User: Here are the target, a putative pyridoxamine 5'-phosphate oxidase domain protein from Streptomyces, and a 92-residue minibinder.

Target: MWMCTGATSVTARNVREEPRVHLGLPDTFDVVLLQGAAECFPDTEVPGEAAEAFAGKFGWDPRTEEGPFLYIRVVPKTVRAWRGEPELRGRLIMRDGTWLE

Starting binder: NNNASIDKLIMALNLVANLADSPKLSSKMKKRLLRLGAYYAKRKVIKMKGKISKSKRRLAIAVLNYLRKKSEDKEVKKIYKFAIKRVKKLPS

A model of the two together, with the target as the first chain:
């Protein structure tokens, strides 16, 4: 999956130092947590097909901006989703890069 | 300035968009994710005080607008629209 953020963001620095990532929506009872591997691509290195798909999806192309922006390729390994306070452990919805039923 | 806060918002919304695009997630889970993204965005934009760069503003609005269009729930769409309006009003 592909993401984009500012090249000087805290997230961009964190991925450069440690490609194993934990991404989520913190500060809610309903929490999504993704664990996986990330790789950063500046505009000059990002695959053209990925940048074009991003631009088509969002109707805006980061490569046309002064930015600078960084593309991030994330390969998910695990995904968990929590339902409020009753589901303290969350439901596993991906394991070892494979979506679960 | 709000650079760290807007960056966190952009990444969280990118995560929601990517998960909601997956054909392997049920319609029920996709609707839940879109709602979670909307409430998260609302809480973050309400707390934002200060300047953001013009390019980060445009990226945030682009992702928020995608999620708004992808949401079928009218109340969820209104929340994404609120977040878009707040990001548009932040100073540069």
């Amino acid at each position: 999956m592909w993401m984009c953020t500012g090249a000087t963001s805290v997230t961009a620095r964190n991925v450069r130092e440690e490609p194993r990532v934990h991404l989520g929506l913190p500060d809610t009872f309903d929490v999504v947590l993704l664990q996986g591997a990330a790789e950063c691509f500046p505009d000059t290195e990002v695959p053209g097909e990925a940048a074009e798909a991003f631009a088509g999806k969002f109707g805006w192309d980061p490569r046309t901006e002064e930015g600078p922006f960084l593309y991030i390729r994330v390969v998910p390994k695990t995904v968990r989703a929590w339902r409020g306070e009753p589901e303290l452990r969350g439901r596993l919805i991906m394991r070892d890069g494979t979506w679960l039923e | 300035n709000n650079n760290a806060s807007i960056d966190k918002l952009i990444m969280a919304l990118n995560l929601v968009a990517n998960l909601a695009d997956s054909p392997k997630l049920s319609s029920k889970m996709k609707k839940r994710l879109l709602r979670l993204g909307a409430y998260y965005a609302k809480r973050k934009v309400i707390k934002m005080k200060g300047k953001i760069s013009k390019s980060k503003r445009r990226l945030a609005i682009a992702v928020l607008n995608y999620l708004r269009k992808k949401s079928e729930d009218k109340e969820v769409k209104k929340i994404y629209k609120f977040a878009i309006k707040r990001v548009k009003k932040l100073p540069s």

Where do they meet?

Model: Binder helix 1 lies against the target's strands around M3 and L23, and the following loop meets target W99. Helix 2 reaches target L25, P26 and V32, while helix 3 covers target F54, F58, W60 and F69. Every structure and outcome here is computed, and none comes from a binding experiment.

User: What about N18E with Y40A? Binder N18 touches target M1 and hydrogen-bonds to the W2 backbone; binder Y40 rests on target L25 and P26.

Model: Predicted affinity is lower, so the start remains the incumbent. E18 trades the backbone bond for a salt bridge with target K57, and A40 only grazes target T28. Losing the ring's packing may contribute, but neither edit is isolated.

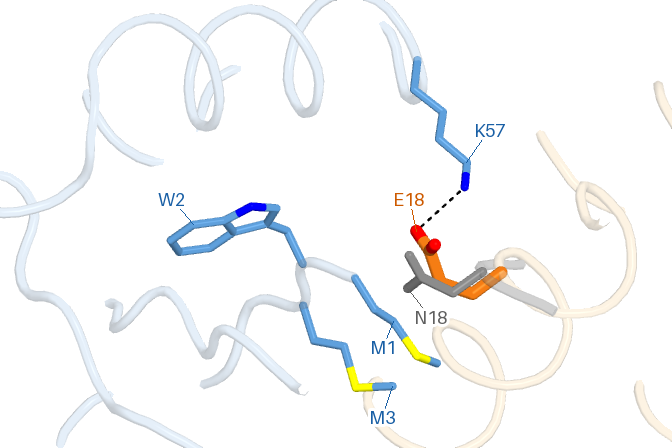
N18E beside target M1, W2 and K57, with the old side chain gray, the new one orange and target residues blue. Throughout, dashed lines are the polar contacts of just the one model drawn; the text goes by what most predictions agree on, which may be fewer bonds.

User: And D21A with S22P? In the binder, helix 1's D21 pairs with target K57, and loop residue S22 touches target W99.

Model: Predicted affinity is about the same, and the incumbent stays. The salt bridge goes while P22 keeps the W99 contact, suggesting the charge pair is dispensable or offset by new contacts elsewhere.

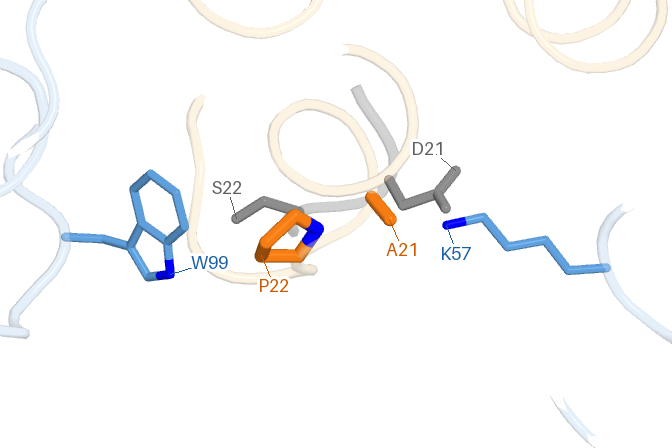
D21A and S22P with target K57 and W99.

User: What of D7H and K24I? Binder D7, early in helix 1, meets target S9, and the loop's K24 lies against target W99.

Model: This mutant is a comparable predicted binder and is set aside. H7 hydrogen-bonds to target T5, and I24 still covers W99, plausibly standing in for lysine's carbon chain.

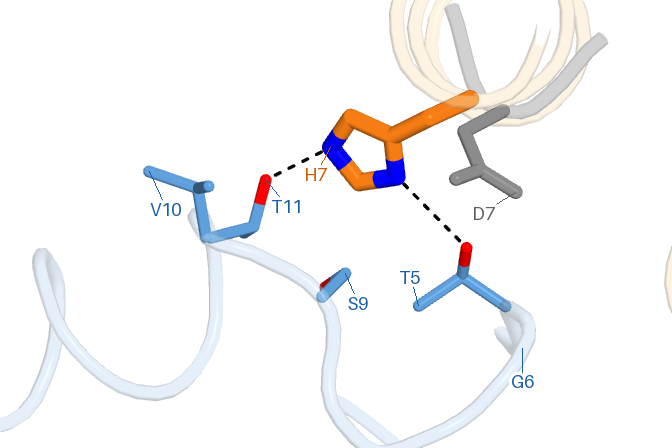
D7H near target T5, S9 and T11.

User: How about L36K? That helix 2 leucine only brushes target L25 and V32.

Model: Predicted affinity is higher, making this the incumbent. K36 rests against target V31. Lysine's long reach and charged tip probably suit this spot, near the target's acidic D30, better than a poorly buried leucine.

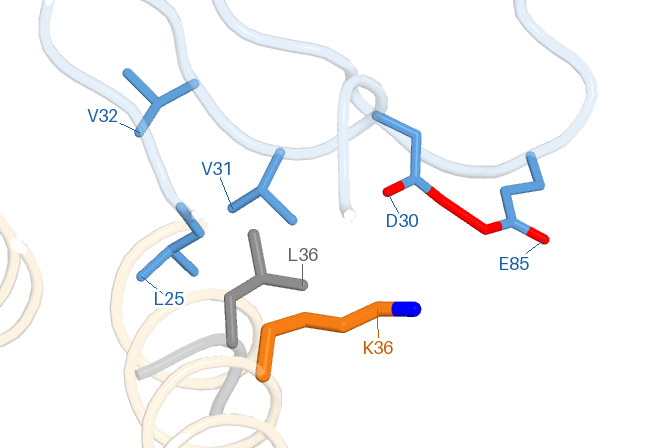
L36K among target L25, D30, V31 and V32.

User: What do A17S and S22E do? Binder A17 touches target F58 and makes a backbone hydrogen bond with K57; binder S22 now just skims target W99.

Model: They give a better predicted binder, and both carry forward. S17 keeps alanine's contacts and adds another hydrogen bond to K57, while E22 lies against W99 and hydrogen-bonds to it. Either polar addition could explain the gain.

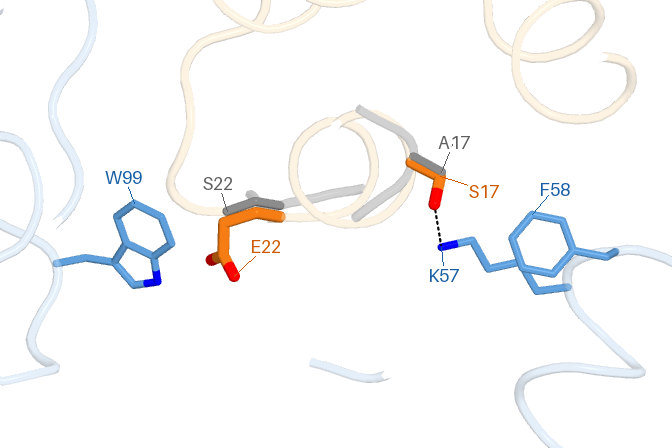
A17S and S22E with target K57, F58 and W99.

User: And K56H with Y66V, in helix 3? Binder K56 grazes target G6, T8 and S9, while Y66 leans on target K57 and F58.

Model: Predicted affinity hardly moves, so neither is kept. H56 stays peripheral, and V66 reaches both of tyrosine's partners, suggesting a ring is unnecessary there.

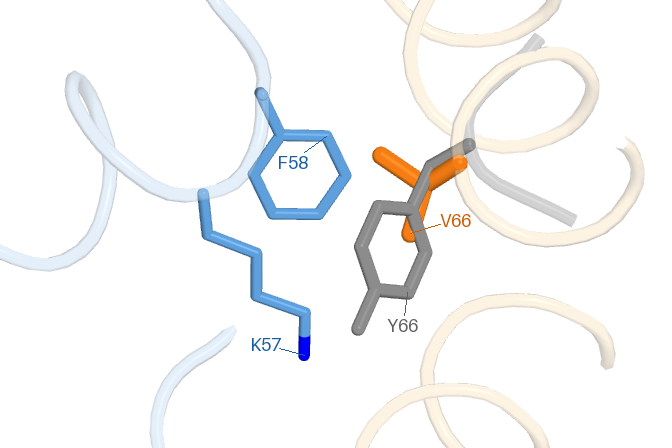
Y66V against target K57 and F58.

User: Suppose K56H comes with L25V, at a binder loop leucine touching target W99?

Model: By the model, it is about as likely to bind, and the incumbent stands. V25 still meets W99, so a smaller hydrophobe seems adequate. H56 makes only glancing contacts.

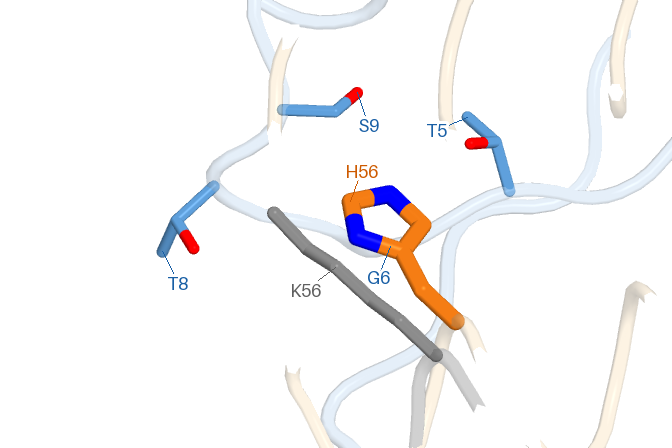
K56H near target T5, G6, T8 and S9.

User: What about N18T and V63A? Binder N18 has its target M1 and W2 contacts, and helix 3's V63 sits against target F58.

Model: That is a poorer predicted binder, so both are dropped. T18 loses the W2 bond, A63 scarcely reaches F58, and binder S17 loses its F58 contact too. Thinner cover on that ring may be the cost, though the edits cannot be separated.

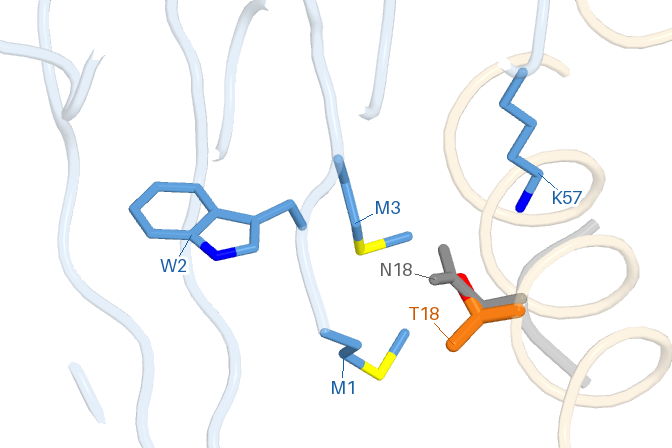
N18T beside target M1, W2, M3 and K57.

User: And N14Q with L59H? Helix 1's N14 touches target M3 and hydrogen-bonds to the C4 backbone; helix 3's L59 contacts target C4, T5, W60 and F69.

Model: This mutant is more likely to bind, by the model, and becomes the incumbent. Q14 retains both interactions, and H59 keeps all but T5. Elsewhere, binder K36 gains a salt bridge with target D30. Histidine's ring may suit its aromatic neighbours, but the contacts do not clearly explain the gain.

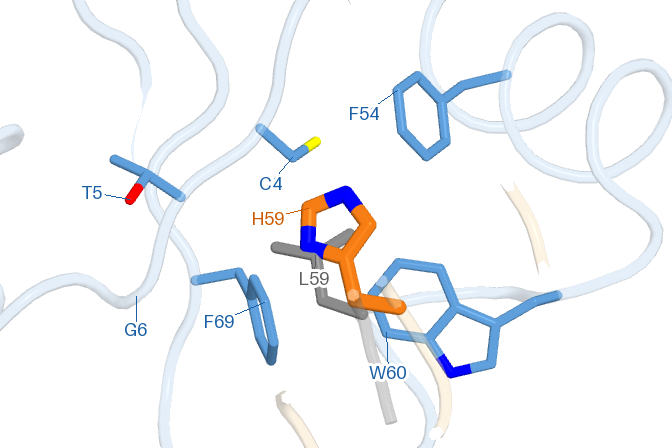
L59H near target C4, F54, W60 and F69.

User: What does R43P do? That helix 2 arginine hydrogen-bonds to the backbone of target P26.

Model: Predicted affinity is essentially unchanged, and the edit is left behind. P43 has no lasting target contact, so the bond apparently contributes little.

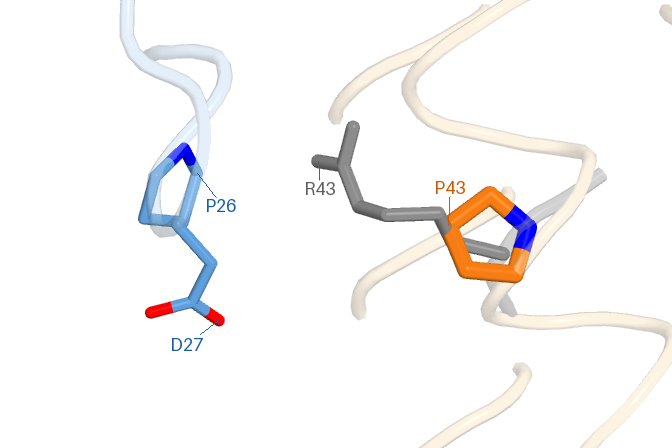
R43P near target P26 and D27.

User: How about D7P and L19P, in helix 1? Binder D7 skims target T5, S9 and T11, and L19 rests on target W99.

Model: Predicted affinity is far lower, and the incumbent stays. P7 loses touch with the target. P19 still meets W99, but binder N18 and R32 lose their bonds to the target backbone. Proline lacks the amide hydrogen a helix needs, so distortion of helix 1 is plausible, from either edit or both.

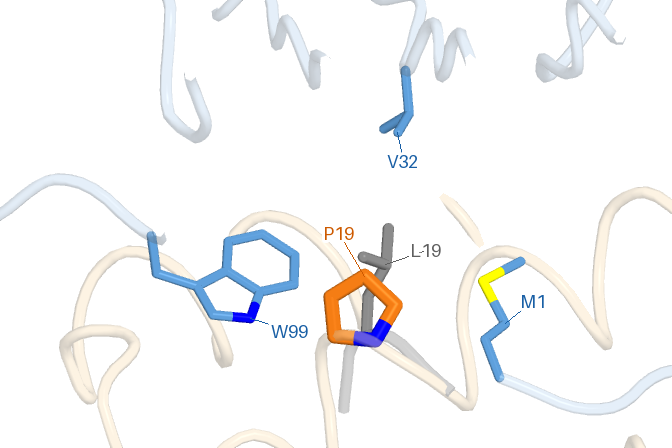
L19P with target M1, V32 and W99.

User: And Y40K with R58E? Binder Y40 covers target L25 and P26; helix 3's R58 lies on target W60 and pairs with E65.

Model: The mutant is neither a better nor a poorer predicted binder and is not adopted. K40 only brushes tyrosine's partners, while E58 keeps W60 but loses the salt bridge. Binder K36 gains a bond to the target L25 backbone, perhaps compensating.

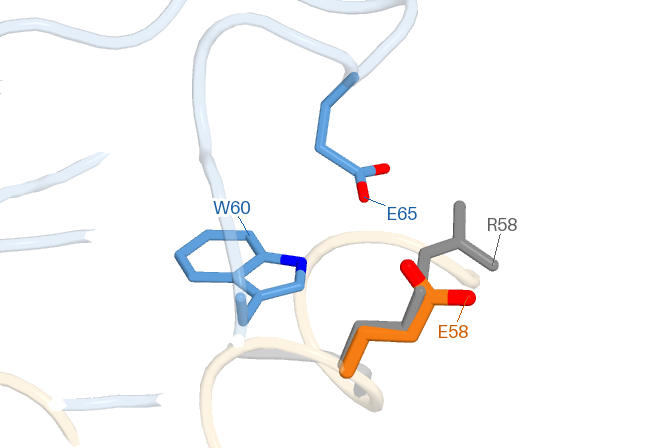
R58E beside target W60 and E65.

User: What of L15Y and S55K? Helix 1's L15 nestles against target M3, L23, G24 and L34, and helix 3's S55 touches target E65 and F69.

Model: Predicted affinity is similar, so the incumbent holds. Y15 gives up M3 but hydrogen-bonds to the target backbone at L23 and V32, and K55 keeps serine's partners. Weakened contacts with target W99 may offset any gain.

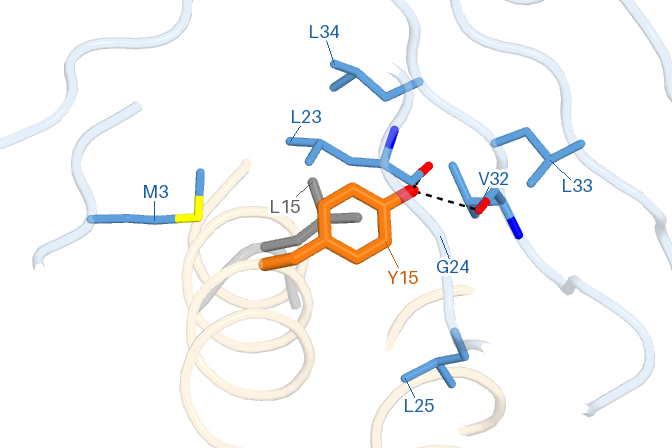
L15Y among target M3, L23, G24, V32 and L34.

User: What about N18S with E22K? Those binder residues hydrogen-bond to the target's W2 backbone and W99, respectively.

Model: Binding is about equally likely, by the model, and neither is retained. Both bonds vanish, though S18 still touches target M1 and K22 touches W99. Neither bond seems essential, which suggests the earlier position 18 mutants lose more than the W2 bond.

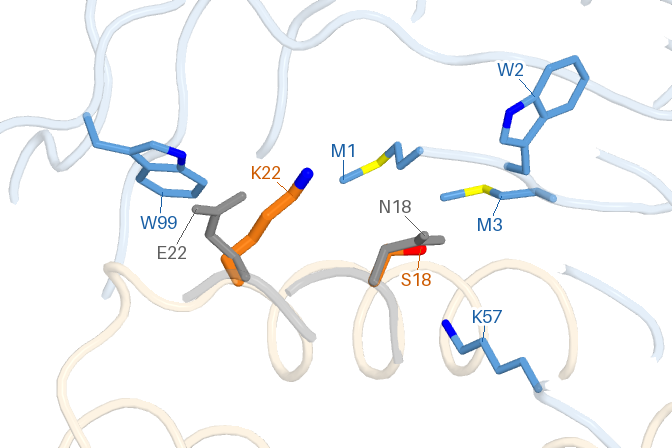
N18S and E22K with target M1, W2 and W99.

User: And S55K with R32G? Helix 2's R32 pairs with target D30, hydrogen-bonds to the W82 backbone and presses against the like-charged R83.

Model: Predicted affinity stays level, leaving the incumbent in place. G32 makes no steady contact, and K55 adds target G67. Arginine's attractions and repulsion may roughly cancel.

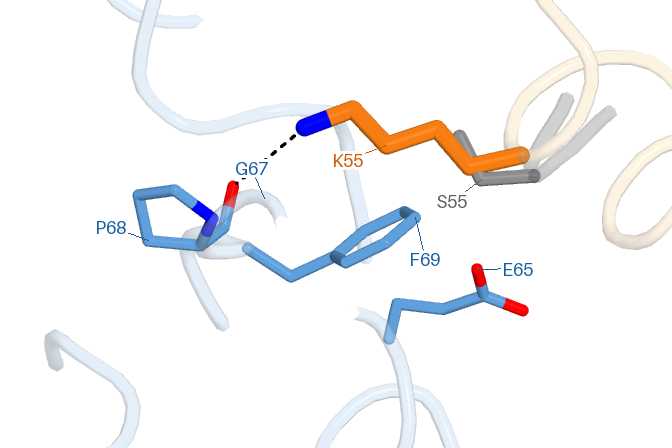
S55K near target E65, G67 and F69.

User: How about N18Q with K56H? Binder N18 holds target M1 and the W2 backbone, and K56 grazes target S9.

Model: It is an equivalent predicted binder and is not kept. Q18 preserves both interactions, presumably through its similar amide, while H56 loses contact with the target.

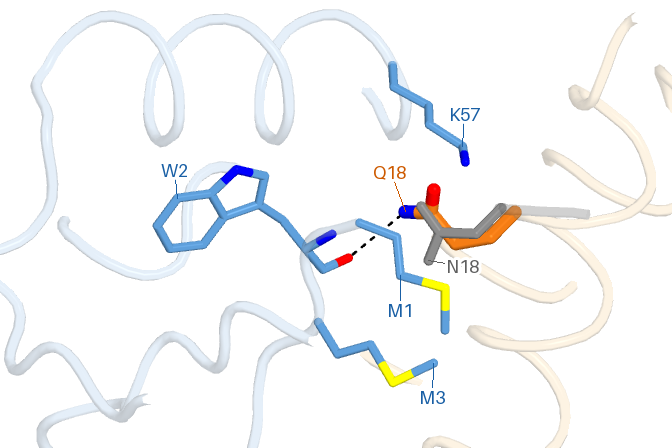
N18Q beside target M1, W2, M3 and K57.

User: Which design is best overall?

Model: The incumbent carrying N14Q, A17S, S22E, L36K and L59H is a far better predicted binder than the start, with a confidently modelled interface.

Its sequence: NNNASIDKLIMALQLVSNLADEPKLSSKMKKRLLRKGAYYAKRKVIKMKGKISKSKRRHAIAVLNYLRKKSEDKEVKKIYKFAIKRVKKLPS

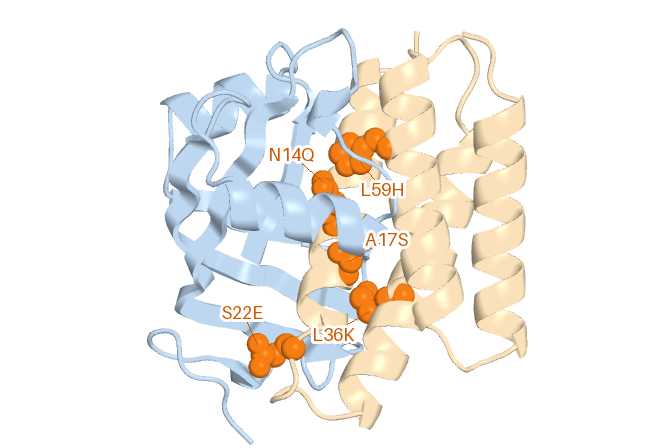
The whole final complex, with the target pale blue, the binder pale orange and side chains differing from the start as orange spheres.

User: What does this target want from a binder?

Model: The predictions favor an intact helix 1, with a sizeable hydrophobe at binder 15 against target L23 and L34, and side chains at binder 19 to 25 covering target W99. On helix 3, they favor binder H59 against target W60 and F69, and V63 against F58.

Around that packing, they favor polar residues: lysine at binder 36 near target D30, the only gain traced to a single edit, serine at 17 toward target K57, glutamate at 22 toward target W99, and glutamine at 14 toward the target C4 backbone. Serine and glutamate arrive together, as do glutamine and histidine, so their individual value is uncertain.

Binder 21, 32, 43, 56 and 58 look tolerant, even where salt bridges are lost. The predictions argue against prolines in helix 1 and, more tentatively, against alanine at binder 40 or 63 and glutamate or threonine at 18.